# Changing a minibinder for an acyl-CoA thioester hydrolase

The target is an acyl-CoA thioester hydrolase from Pseudomonadota.

Target sequence: MSETTAPAAPTEPRGDLCIRTLAMPADTNANGDIFGGWLLSQMDVGGGVFAAKVAKSRTVTVAIEAMNFRKAVYVGDLVSVYAHLVRIGRTSMTVRLEAWVVRRREEQPILVTDGNFTYVSIDDDGRPQPIKRDGAITT

Starting binder: DDDEDFEEEFSEIFDFVLEAYNLLHKKGDYEFRITLESGFRISVQVYSTGSDGSPEYRVDSSDIDEIKSQLEKFVEEELQ

Folding the sequences together gives this model.
Amino acid sequence: MSETTAPAAPTEPRGDLCIRTLAMPADTNANGDIFGGWLLSQMDVGGGVFAAKVAKSRTVTVAIEAMNFRKAVYVGDLVSVYAHLVRIGRTSMTVRLEAWVVRRREEQPILVTDGNFTYVSIDDDGRPQPIKRDGAITT
Amino acid sequence: DDDEDFEEEFSEIFDFVLEAYNLLHKKGDYEFRITLESGFRISVQVYSTGSDGSPEYRVDSSDIDEIKSQLEKFVEEELQ
């Protein structure tokens, strides 16, 4: 068969670097595989930092859409979470998160997981509040 | 406030799904896609990226135990 089946993968991260974490043996299950919950947590923490900067407030995660596990994460991988804004509403925003790893002595980062996370700006009582942009929010 | 209840609610299914992915990834080119709608539905889709683009396997449920059971069966059949 002459058809080529794999489109070119992205060769570099998109968005702002939000968190960089080394995957440690303590982050593994009994089989030595990195916990999915750990990877979720890294992405959500990175996205939360990004969302908090945009909103200038505390935020909470309310949804994850189309999160793809593309490649494995191993102990010793340097995991970097990048974020960019997809949509911003009155109290919420959707952030595209990409988890990229650099393995051992490899120079090129590898996209391992990506997804869309939705965050809501909250006040001190945990209630949704308008998101401030450009230093002042009039809506 | 720094405790994300969302993460705690879904950490278990993420652990299970990634464990399943890691088993299958050693045998072929698979990608897993998960979508979470808090309070209602979890969707897990499995793609074979190294073959003719098939099969696509999908499990949708609000019951984590049902998703685990069906994914476990699928993984066992694929590992054969």
């Amino acid at each position: 068969m002459s058809e080529t089946t794999a489109p070119a993968a992205p060769t570099e991260p998109r968005g702002d670097l939000c968190i960089r974490t080394l995957a440690m043996p303590a982050d593994t299950n009994a089989n030595g595989d990195i916990f999915g919950g750990w990877l979720l947590s890294q992405m959500d923490v990175g996205g939360g930092v990004f969302a908090a900067k945009v909103a200038k407030s505390r935020t909470v995660t309310v949804a994850i859409e189309a999160m793809n596990f593309r490649k494995a994460v191993y102990v010793g991988d340097l995991v970097s979470v990048y974020a960019h804004l997809v949509r911003i509403g009155r109290t919420s925003m959707t952030v595209r998160l990409e988890a990229w790893v650099v393995r051992r002595r490899e120079e090129q980062p590898i996209l391992v997981t990506d997804g869309n996370f939705t965050y809501v700006s909250i006040d001190d009582d945990g209630r949704p509040q308008p998101i401030k942009r450009d230093g002042a929010i009039t809506t | 406030d720094d405790d994300e209840d969302f993460e705690e609610e879904f950490s278990e299914i993420f652990d299970f799904v990634l464990e399943a992915y890691n088993l299958l990834h050693k045998k072929g080119d698979y990608e897993f896609r998960i979508t979470l709608e808090s309070g209602f539905r979890i969707s897990v889709q499995v793609y074979s990226t190294g073959s003719d683009g098939s099969p696509e396997y999908r499990v949708d449920s609000s019951d984590i135990d049902e998703i685990k059971s069906q994914l476990e069966k699928f993984v066992e059949e694929e590992l054969q």

Every structure and outcome here is computed, with no experimental confirmation.

## 1. How do D3F, Y21L and N22I affect complex formation?

Complex formation is predicted to be favored over the start, making this the working design. All three changes lie in the binder's first helix. F3 reaches the target's T61 and I64, where D3 had no steady contact. L21 stays against target F69 and K71 but loses the tyrosine's backbone hydrogen bonds, while I22 keeps target D33 and adds A72. Extra nonpolar contact plausibly outweighs the lost bonds.

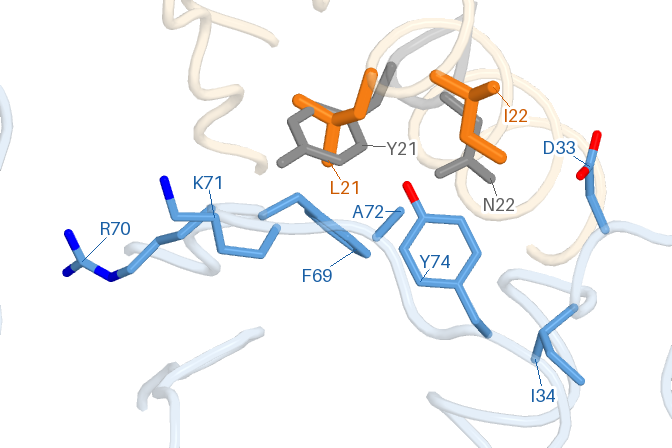
Y21L and N22I near target D33, F69, K71 and A72, with old side chains gray, new ones orange and target residues blue. Each close-up shows one of several predicted models, with close polar atoms joined by dashes; the description keeps to bonds found in a majority of the models.

## 2. Do D1E and D15L gain affinity?

No, predicted affinity falls sharply, and both are dropped. Binder D1 had no steady contact, but D15 hydrogen-bonded to the backbone of target G36 and G37. Leucine cannot do that and may crowd this loop, although there is no reliable pose to check.

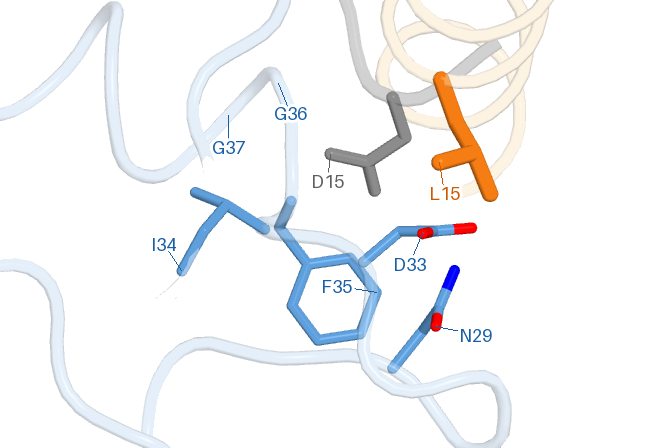
D15L beside target F35, G36 and G37.

## 3. Will the F14E, R33K, G53E variant bind worse?

Yes, far worse in the prediction, with no convincing complex, so the working design stands. Binder F14 lay against target L40, M67 and F69, R33 hydrogen-bonded to target N68, and G53 paired with the backbone of target T5. Any of these could have been disrupted.

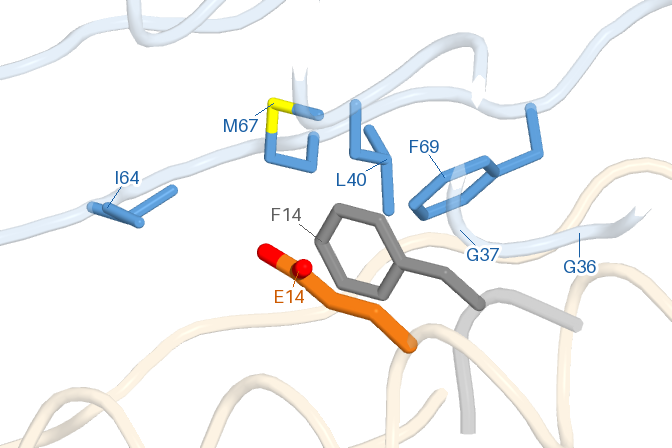
F14E among target G36, L40, M67 and F69.

## 4. What do E8R, D15G and Q45K do to complex formation?

It is predicted to be strongly disfavored, and none is kept. Binder E8 and Q45 had no steady contacts, while glycine removes the side chain with which D15 engaged target G36 and G37. The design also becomes more positive. Without a dependable pose, the cause stays open.

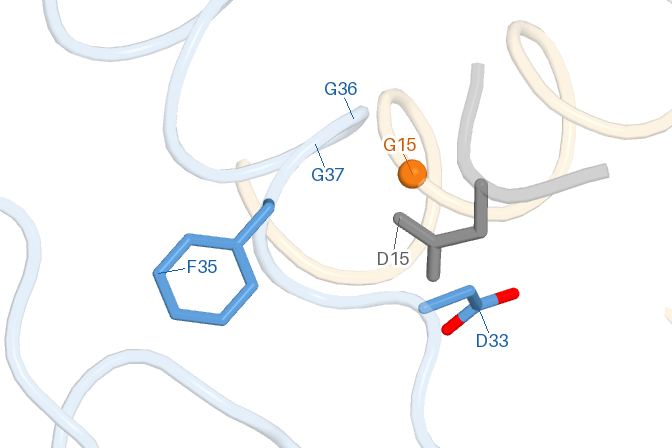
D15G next to target F35, G36 and G37.

## 5. Are S11G, F14E and R33K a gain in affinity?

No, computed affinity drops steeply and the design is set aside. Binder S11 only grazed target G37. F14E and R33K recur from design 3, casting suspicion on that pair, but no trustworthy complex emerges to tell them apart.

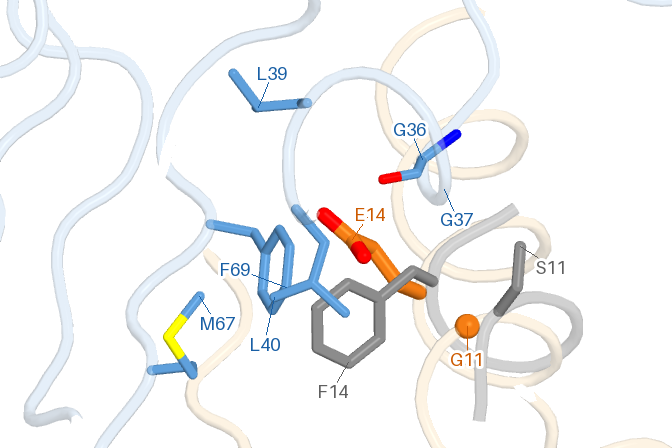
F14E and S11G near target G37, L40 and F69.

## 6. Is binding weaker with E7M, L18Q and G53E?

No, it is predicted to be stronger, and this becomes the working design. Binder M7 keeps contact with target L40 while removing a negative charge near target D44. L18 simply rested on target G36, whereas Q18 also hydrogen-bonds to the backbone of target I34 and V73. These gains seem to offset the bond to target T5 lost with G53E.

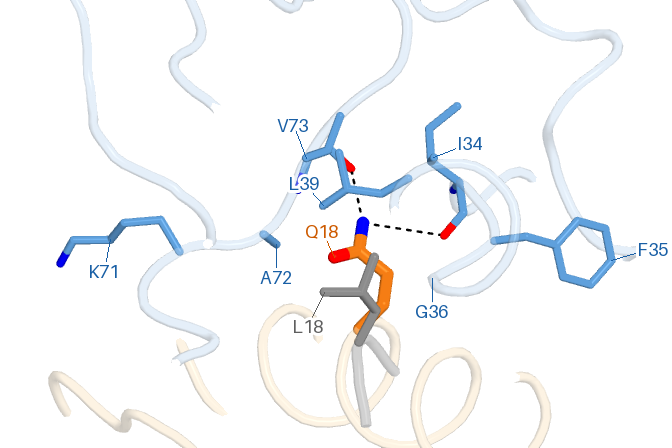
L18Q amid target I34, G36, A72 and V73.

## 7. How does complex formation respond to S11T, E19S and L36A?

It is predicted to suffer badly, so the working design stays. Binder S11 and L36 only brushed target G37 and I64, and E19 sat by the like-charged target D33. Such modest contacts do not explain why no credible pose remains.

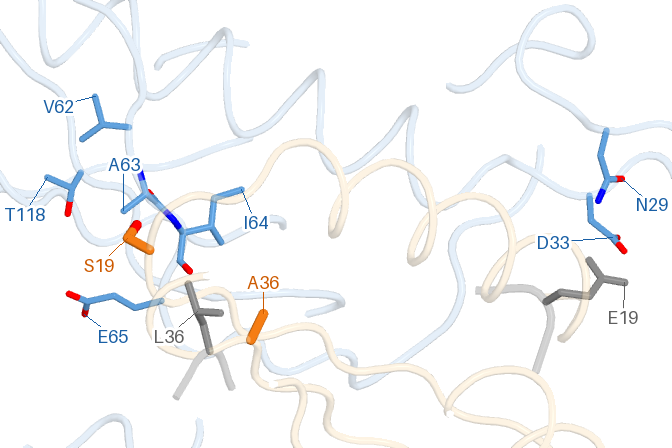
E19S and L36A, laid onto the earlier design's pose, near target D33 and I64.

## 8. Do S11G and L36P raise affinity?

Yes, predicted affinity improves, and both join the working design. G11 lightly touches target L40 as well as G37, and P36, in the binder's first strand, rests on target E65 instead of skimming I64. Binder M7 and F10 gain contacts with target D44 and L40, so glycine may let the helix settle closer.

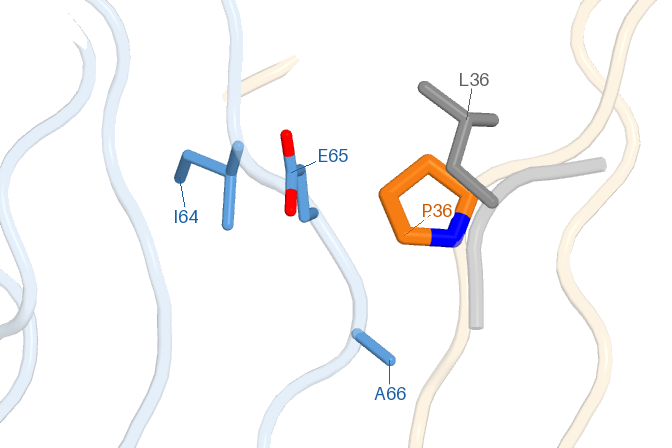
L36P alongside target I64, E65 and A66.

## 9. Does the L21G, F32Y, R33N variant bind less well?

Yes, much less well by prediction, and it is discarded without a reliable pose. Glycine strips away the side chain that covered target F69, K71 and A72. The other changes alter the binder strand where F32 paired with target F69 and R33 bonded to N68, so either region could be responsible.

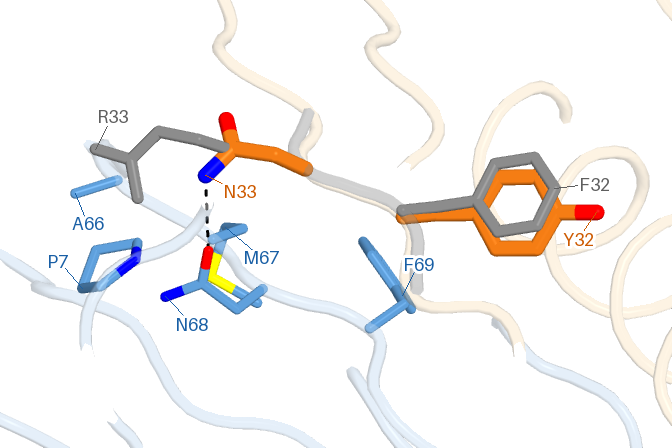
R33N and F32Y opposite target A66, N68 and F69.

## 10. What happens to complex formation with E19K, Y30M and Y47F?

It is predicted to be about the same, so the working design stays. Binder K19 removes a like-charge pairing with target D33 but hardly reaches it, and loses a hydrogen bond to target N29. M30, like Y30, only grazes target R70, while F47 gives up target T5, A6 and P7. Gains and losses may cancel.

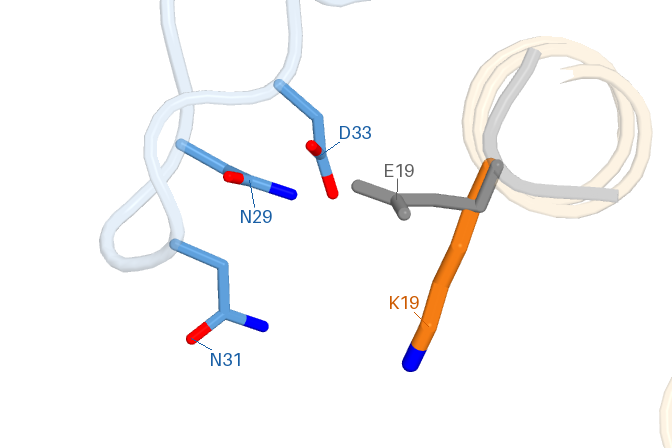
E19K near target N29, N31 and D33.

## 11. Do F14K, V17T and T35S improve affinity?

No, modelled affinity falls a long way, and all are dropped. Binder F14 and V17 both lay on target F69, and T35 on A66. A positive charge and a hydroxyl may suit that aromatic patch poorly, though no convincing pose shows it.

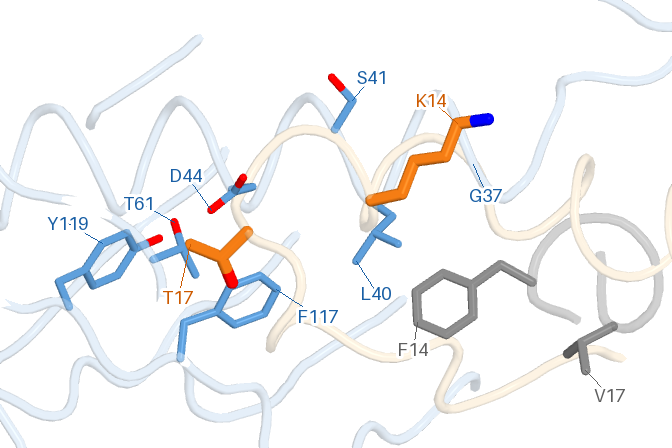
F14K and V17T, laid onto the earlier design's pose, with target G37, L40 and D44.

## 12. Will Q18L, E19R and P55Q weaken binding?

Yes, predicted binding is worse, and the working design stands. Binder R19 forms a salt bridge with target D33, and position 55 stays clear of the target. L18 touches target G36 and F69 but cannot keep glutamine's hydrogen bond to the V73 backbone, the likeliest cost.

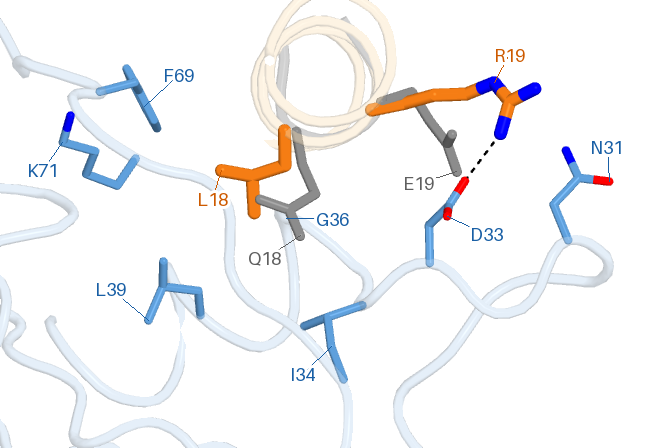
Q18L and E19R near target D33, G36 and F69.

## 13. How do F10M, F14E and E31V affect complex formation?

It is predicted to be favored, giving a new working design. Binder E14 still touches target F69 and now hydrogen-bonds to the backbone of L39 and L40. They lie at the start of a target helix, where free amide groups typically welcome a carboxylate. M10 touches target L40 and M67 more lightly than F10 did, and V31 trades a salt bridge with target R70 for packing against N68 and R70.

The earlier F14E designs may therefore have suffered from R33K or from different surroundings.

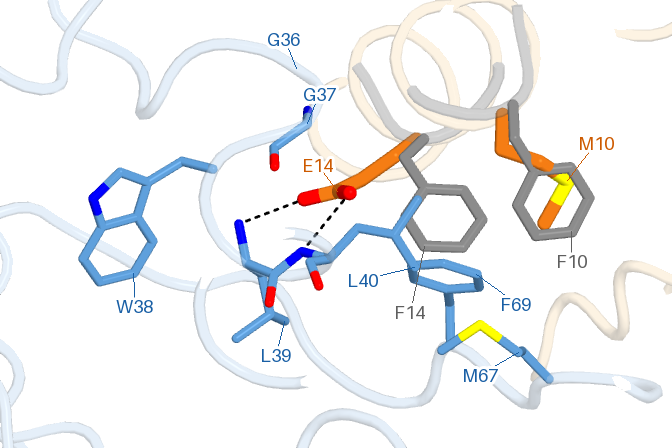
F14E and F10M by target G37, L39, L40 and M67.

## 14. Do D15G, E19R and D52L bring a gain in affinity?

Yes, computed affinity rises, and all three enter the working design. Binder R19 makes a salt bridge with target D33, and L52 forms a backbone bond with target A6, where D52 only brushed T5.

G15 gives up the hydrogen bond to target G36, but binder G11 now bonds to target G37 and E14 adds W38. Unlike in design 4, E14 is there to hold this region, which may make D15 dispensable.

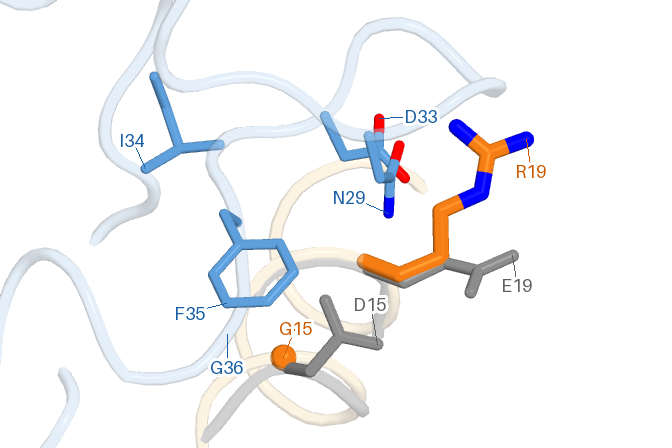
D15G and E19R beside target D33, F35 and G36.

## 15. Is the G15K, L21F, R33W variant a poorer binder?

Yes, it is predicted to be far poorer, and is not kept. Each side chain grows: binder position 15 by target G36, 21 against F69 through A72, and 33 where arginine bonded to N68. Crowding is plausible, but no dependable pose confirms it.

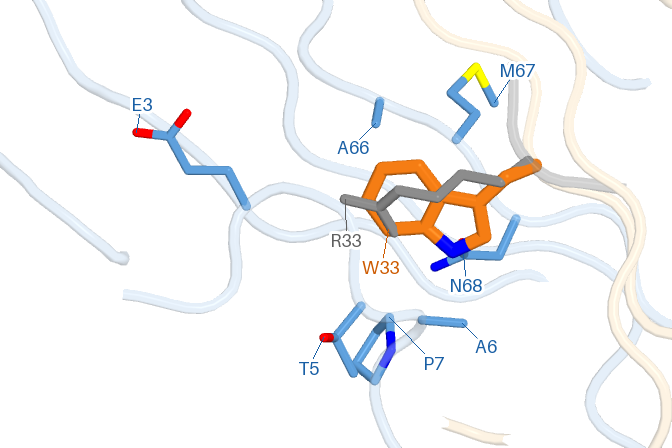
R33W, laid onto the earlier design's pose, near target A66, M67 and N68.

## 16. What do E14N and R19Y do to complex formation?

It is predicted to be strongly disfavored, so both are dropped. Shorter and neutral, binder N14 bonds to the backbone of target G36 instead of G37 through L40. Y19 loses the salt bridge with target D33, and the backbone bonds from binder G11 and L52 vanish too. Losing both charged anchors probably loosens the whole interface.

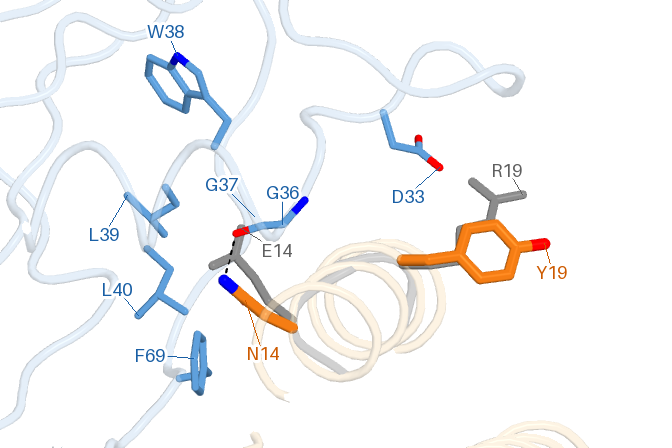
E14N and R19Y near target D33 and G36 through L40.

## What the target wants

Design 14 is the best overall, with a confidently modelled interface and predicted binding far better than the start.

Final binder: DDFEDFMEEMGEIEGFVQRALILLHKKGDYVFRITPESGFRISVQVYSTGSLESPEYRVDSSDIDEIKSQLEKFVEEELQ

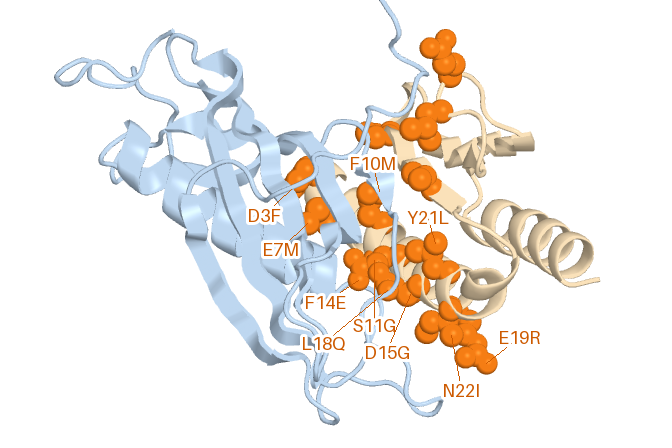
The final complex, with the target pale blue, the binder pale orange and side chains that differ from the start as orange spheres.

Because changes came in groups, individual credit is an inference. On the binder's first helix, the predictions favor nonpolar side chains at 3, 6, 7 and 10 against target L40, I64 and M67, and at 17, 21 and 22 against F69, A72 and Y74. Between them, they favor glutamate at 14 to cap the target helix, with glycines at 11 and 15 leaving room. Q18 bonds to the target's V73 backbone, and R19 pairs with its D33.

The binder's F32 and I34 pair with the target strand at F69 and M67, while R33 bonds to target N68. Every design replacing R33 fares far worse in the predictions, though it never changes alone. They also argue against lysine or asparagine at 14, long side chains at 15, leucine at 18, and glycine or phenylalanine at 21.